Researcher: The target is a GatB/YqeY domain-containing protein from Katanobacteria, possibly a single domain of it: MILDTLKTDLIEAMKAKEALKLGVIRYLLSEIKNKEIELRPQNQELNDGHIVKLLRKQVKKRIEIIEEYSKAARQDLVDKETAELEIVKDYLSKLDHEE

The starting minibinder is: SREELLRKVREAAEQILAKIGPGEVPEEELIDGALLIVGADVPDSEEPIARRDIREEMARVRAAAQ

The predicted pose of the binder on its target:
């Protein structure tokens, strides 16, 4: 389950002091926690399908944000958000969207 | 139970310290990481209490070492 991978990578990023990756992982874990809590009253158990949808939404949102930063000529923000997007895409590829 | 939830957070903090070492992680980063590892097993209503309890435990350990 990708959730376990994220938790393992959290500790590794803390150890390696990888601030950008750590920030992305912390954000994703927080969103996953919120989703799991949301599912409980619906009697649904969190699964990798829920996480895939969350990651896809994050990819789409971040692409839109990058476009806005580019329009504003904020290359510094484009570069940071692009690096974060790459990390999110990497986790998404591990789940593989077999379509 | 609340007591079981707090135990889970302590265990998660111990996992982090086992891999990284006790002097290498700021206290708030340790607590944040532990809460993220436990995830939804700590309800939102219990999260501030669990954070306070772990912080107090670490403070007592430091005070006892002086």

Modeller: Every structure and effect here is a computed prediction, with no binding measurements behind it.

Researcher: Binder I20 sits in a loop and rests against target I11, M14 and K15. What does I20Y do?

Modeller: Predicted binding is weaker, so I20 stays. The tyrosine keeps I11 and K15 and hydrogen-bonds to target E12 and the I11 backbone, but both it and binder E29 lose touch with M14. The polar gains probably do not make up for uncovering that methionine.

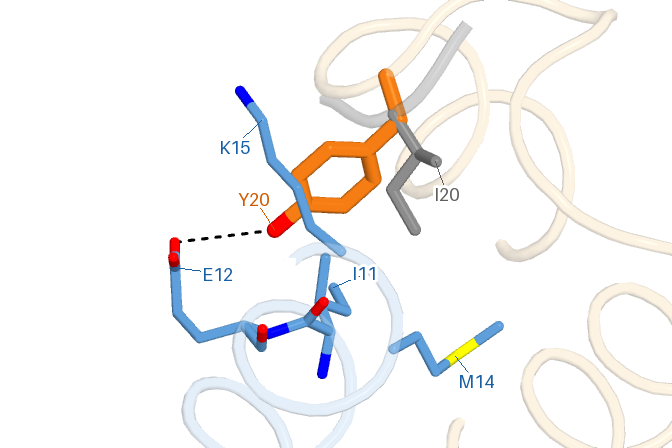
I20Y beside target I11, E12, M14 and K15, with the old side chain gray, the new one orange and target residues blue. Dashes in these pictures mark polar contacts in a single prediction; the description keeps to bonds found in a majority of the models.

Researcher: What about A50G+D53E? Both positions are in the binder's third helix, without lasting target contact.

Modeller: Predicted binding hardly moves, and neither is kept. The new residues also stay clear of the target. Elsewhere, binder K19 gains a salt bridge to target E12, while binder E29 leaves M14 and binder A40 leaves E36 and R40.

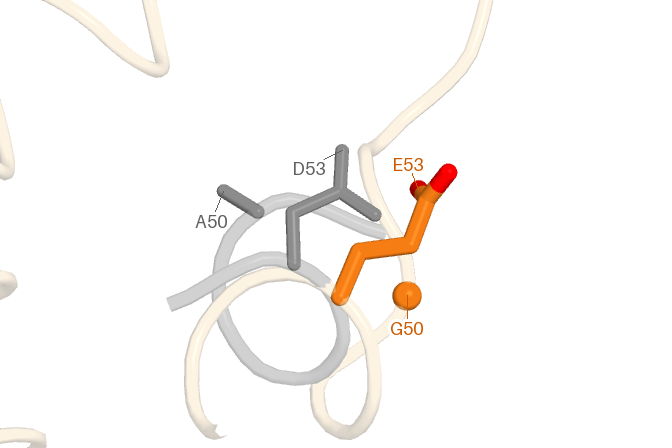
A50G+D53E, with the old binder laid onto the new pose and no target residue close enough to draw.

Researcher: Binder E29, in the second helix, lies against target M14. How does E29L fare?

Modeller: It gives stronger predicted binding and becomes the reference. Leucine keeps M14 and also reaches target L22 and R26, while binder V25 settles against M14. A nonpolar side chain plausibly suits this patch of methionine, leucine and the hydrocarbon stretch of arginine.

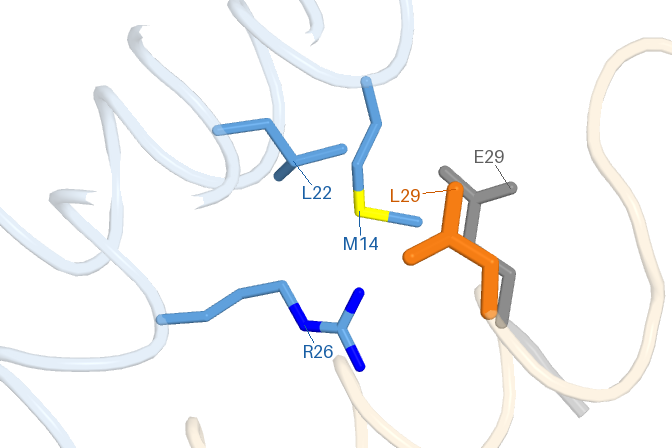
E29L with target M14, L22 and R26.

Researcher: And V25L+D44L? Both are binder loop positions, with V25 on target M14 and D44 forming a salt bridge with target K33.

Modeller: Predicted binding weakens, so the pair is dropped. L25 still meets M14, but L44 only grazes target I37, and binder E47 takes over the bridge to K33. Binder E24 also loses its backbone hydrogen bond to target K17. Either substitution could be responsible.

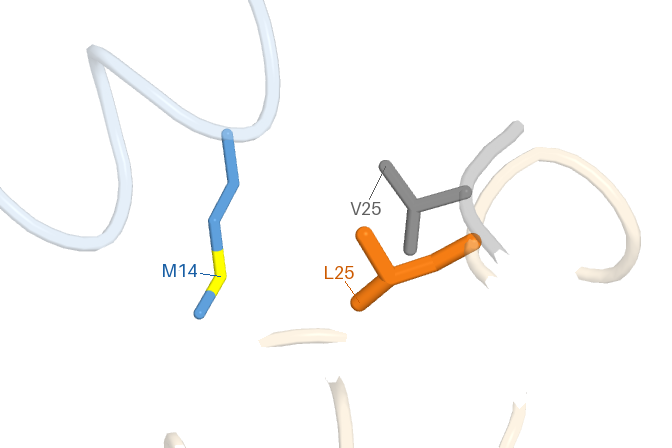
V25L next to target M14.

Researcher: Binder G39, in the loop after the second helix, just brushes target K33. What happens with G39Q?

Modeller: Predicted binding is much weaker, and glycine stays. Glutamine reaches target L3 and K7 and makes a backbone hydrogen bond to K33. Farther away, though, binder E24, V25 and L29 lose K17, M14 and R26 respectively. Fitting a side chain here may shift the whole binder.

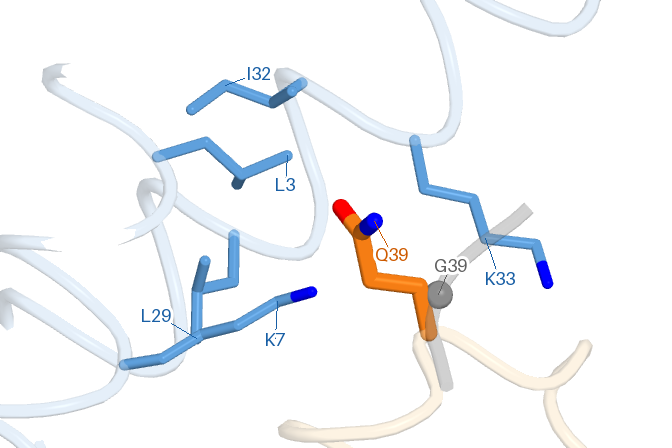
G39Q among target L3, K7, L29, I32 and K33.

Researcher: What about S45E, at a binder loop position with no consistent target contact?

Modeller: Predicted binding is essentially unchanged, as is the reference. The glutamate finds no steady partner either, which probably explains why the added charge matters so little.

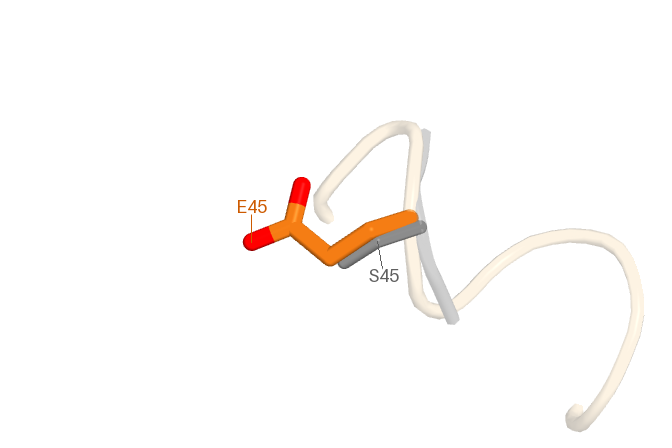
S45E, with no target residue near enough to be drawn.

Researcher: Binder I20 covers target I11, M14 and K15, and binder L36, in the second helix, lies on target R26, L29 and S30. What does I20N+L36Y do?

Modeller: Predicted binding is far weaker, and the pair is discarded. The binder has no reliable placement, so there are no new contacts to interpret. Asparagine may be too polar for its patch, or tyrosine too bulky, but this variant cannot separate them.

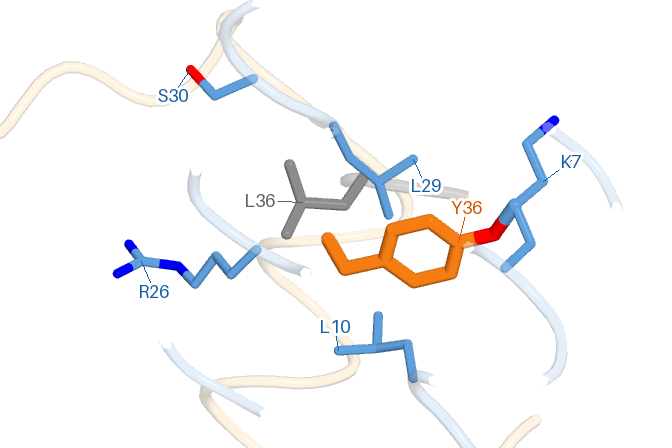
L36Y with target K7, L10, R26, L29 and S30.

Researcher: How about V25W+D32W? Binder V25 touches target M14, and D32, in the second helix, pairs with target R26.

Modeller: This gives much weaker predicted binding and is not kept. The model cannot settle on a docked arrangement. The large rings might crowd the interface, and tryptophan cannot form the salt bridge, but both explanations are conjecture.

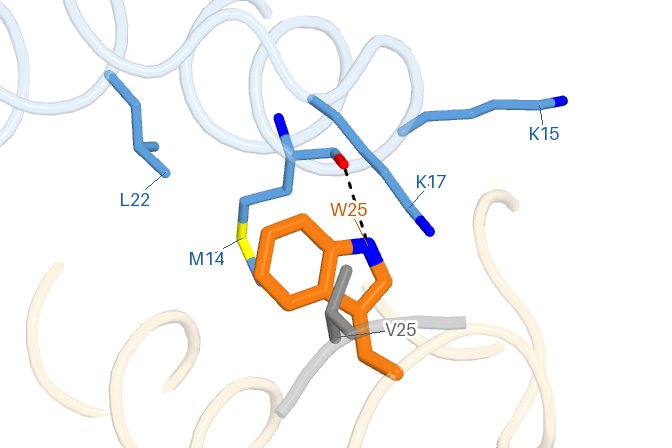
V25W near target M14, K15, K17 and L22.

Researcher: Binder loop residue E24 makes a backbone hydrogen bond to target K17, and G39 skims K33. What comes of E24K+G39Q?

Modeller: Predicted binding is weaker, so the reference stands. K24 has no lasting contact. Q39 lies against K33 and hydrogen-bonds with it and the backbone of target L29, but binder V25 loses M14, and binder L29 loses L22 and R26. That resembles G39Q alone, so the lysine need not be the cause.

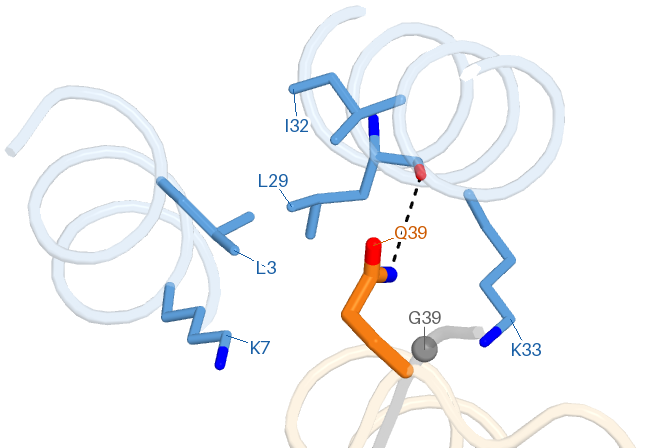
G39Q, from E24K+G39Q, with target L3, K7, L29, I32 and K33.

Researcher: And E24Q+D32T, at the binder positions that bond to target K17 and R26?

Modeller: The result is weaker predicted binding, and neither carries forward. Q24 drifts off the target, T32 scarcely reaches R26, and binder V25 leaves M14. Each substitution removes a negative charge near a positive target residue, so either might contribute.

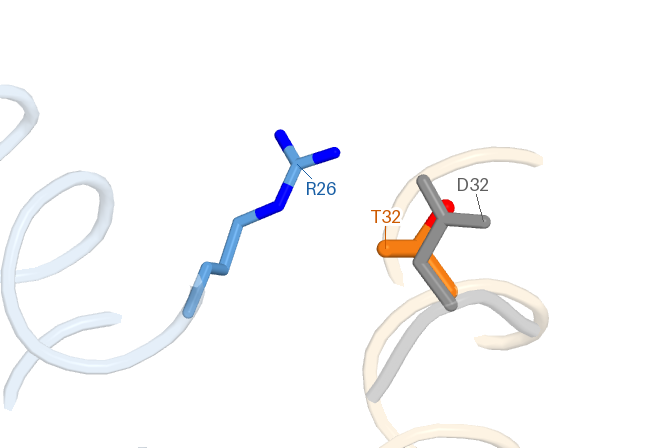
D32T beside target R26.

Researcher: Binder V9, in the first helix, has no stable target contact, while binder L29 touches M14, L22 and R26. What does V9Y+L29E do?

Modeller: Predicted binding is stronger, making this the reference. Y9 stays off the target, and the restored E29 touches only M14. Binder K19 gains a backbone hydrogen bond to target K15, binder E24 forms a salt bridge with K15, and binder L36 trades S30 for L10. Binder V25 leaves M14. Since leucine at 29 did better than glutamate earlier, the tyrosine is the likelier cause, perhaps by adjusting how the binder's helices sit together.

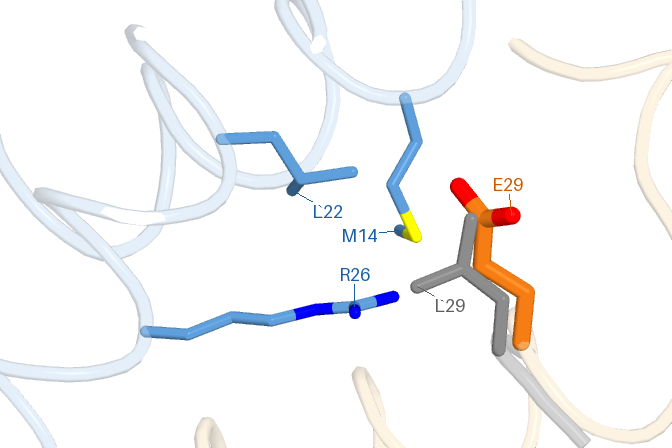
L29E with target M14, L22 and R26.

Researcher: Binder Q15, in the first helix, only grazes target I11. How does Q15R compare?

Modeller: Predicted binding is about the same, so Q15 stays. Arginine rests on I11, forms a salt bridge with target D4, and hydrogen-bonds to T8 and the D4 backbone. Polar contacts at an interface's edge compete with water, which may be why they add so little.

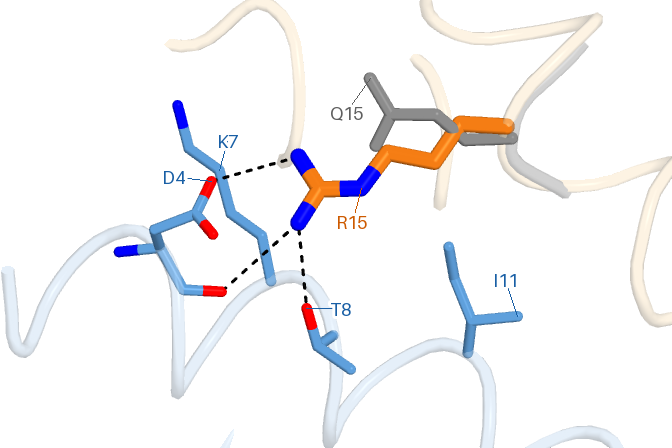
Q15R alongside target D4, K7, T8 and I11.

Researcher: Binder E24 now has a salt bridge to target K15 as well as its backbone bond to K17. What about E24A?

Modeller: There is no clear change in predicted binding, and the reference keeps E24. Alanine gives up the salt bridge but retains the bond to K17, which suggests the charge is dispensable here.

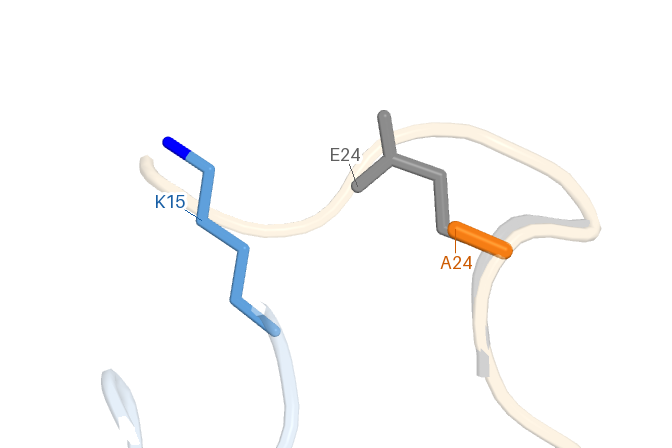
E24A next to target K15.

Researcher: Binder I37, in the second helix, nestles against target K7, L10 and I11, with a backbone hydrogen bond to K7. Binder loop residue V42 brushes K33. What does I37A+V42I do?

Modeller: It makes predicted binding far weaker and is set aside. A37 keeps only the backbone bond, I42 gains a backbone bond to K33, and binder E29 loses M14. Alanine probably leaves a nonpolar gap, although the change at 42 may also matter.

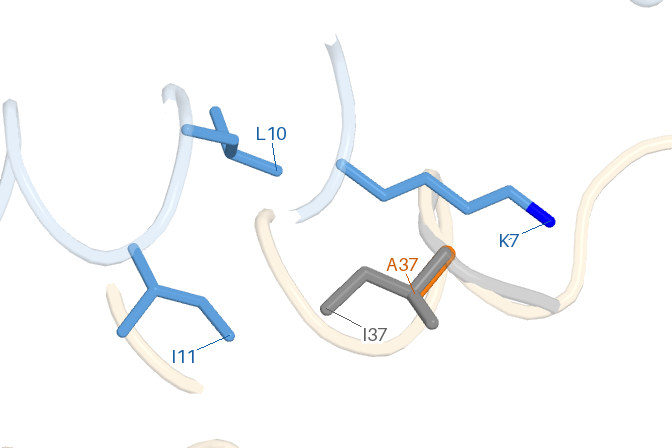
I37A with target K7, L10 and I11.

Researcher: And L36D+V42N? Binder L36 now sits on target L10, R26 and L29, with V42 at the fringe of K33.

Modeller: Predicted binding comes out weaker, so both are dropped. D36 forms a salt bridge with R26 but abandons the target leucines, and N42 has no steady contact. Binder E29 loses M14, binder I37 its bond to K7, and binder A40 its contact with E36. A charge may suit the leucine patch poorly, but its effect is not isolated.

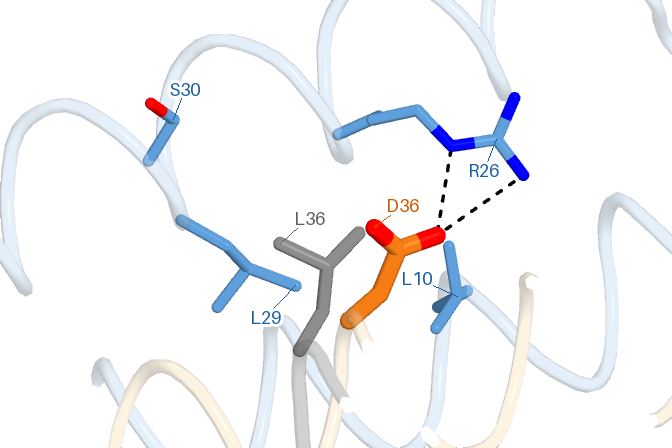
L36D among target L10, R26, L29 and S30.

Researcher: What about I16F+V42Y? Binder I16, in the first helix, leans on target I11, and V42 lightly touches K33.

Modeller: Predicted binding is weaker, and the reference holds. F16 spreads across L10, I11 and M14, and Y42 hydrogen-bonds to K33. However, binder I37 loses I11, and binder D41 comes close to the similarly charged target E36. Crowding or repulsion could outweigh the added contacts.

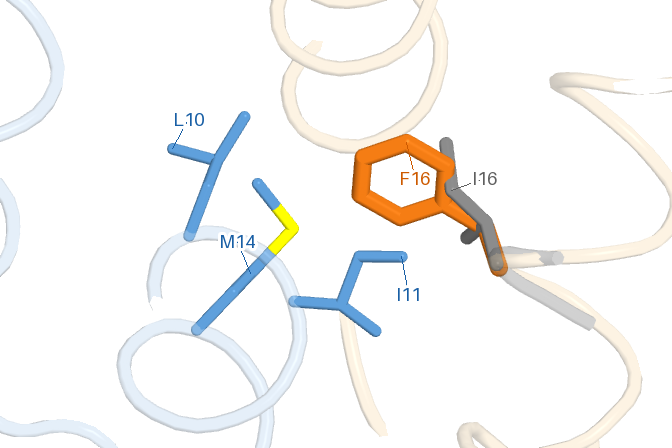
I16F against target L10, I11 and M14.

Researcher: What does V42N do by itself, given the valine's light contact with target K33?

Modeller: Predicted binding is much weaker, so valine stays. N42 makes no lasting contact. Binder D41 gains a salt bridge with target K7, but binder K19 and E24 lose their bonds to K15, and E24 its bond to K17. Local contacts do not explain this; valine may help shape the loop. It also means the earlier L36D+V42N result cannot be pinned on L36D.

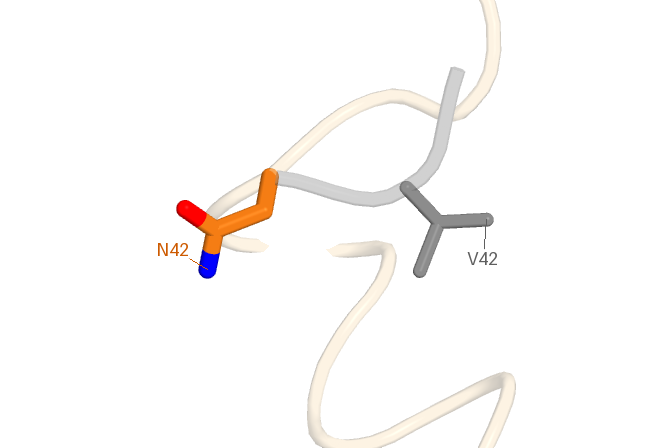
V42N, with the old binder laid onto the new pose and no target residue within drawing range.

Researcher: Which design comes out best overall?

Modeller: The V9Y+L29E variant: SREELLRKYREAAEQILAKIGPGEVPEEELIDGALLIVGADVPDSEEPIARRDIREEMARVRAAAQ

Its predicted binding is far stronger than the starting design's, and its modelled interface is confident. Because L29E undoes E29L, the only net substitution is V9Y, which appears to act indirectly.

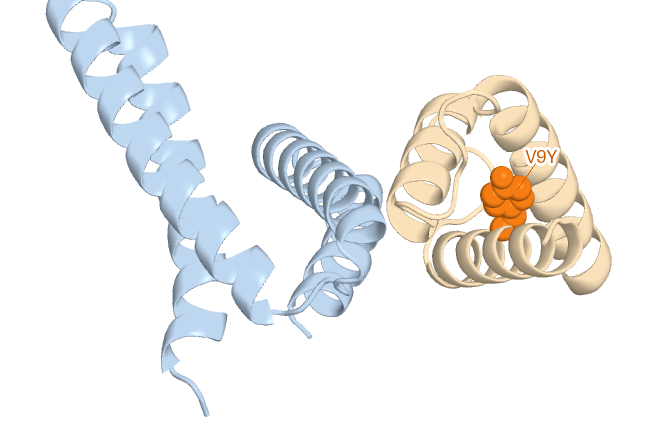
The whole final complex, with the target pale blue, the binder pale orange and the side chain that differs from the start as orange spheres.

Researcher: So what does this target want from a binder?

Modeller: The predictions favor aliphatic side chains over target L10, I11, M14 and L29, supplied by binder I16, I20, L36 and I37. Only I20 is changed alone, so the case for the others is less direct. Binder position 29 can meet M14 with glutamate or leucine, and leucine is favored when position 9 is valine.

Around that core, binder K19 pairs with target E12, D41 with R40 and D44 with K33, while binder E24 and A40 make backbone hydrogen bonds to K17 and R40. Adding or removing an edge salt bridge at binder 15 or 24 changes little.

The predictions also favor tyrosine at binder 9, glycine at 39 and valine at 42, despite their having little or no target contact. They argue against tyrosine at 20, glutamine at 39 and asparagine at 42, and, more tentatively, against making the other core residues aromatic, polar or smaller.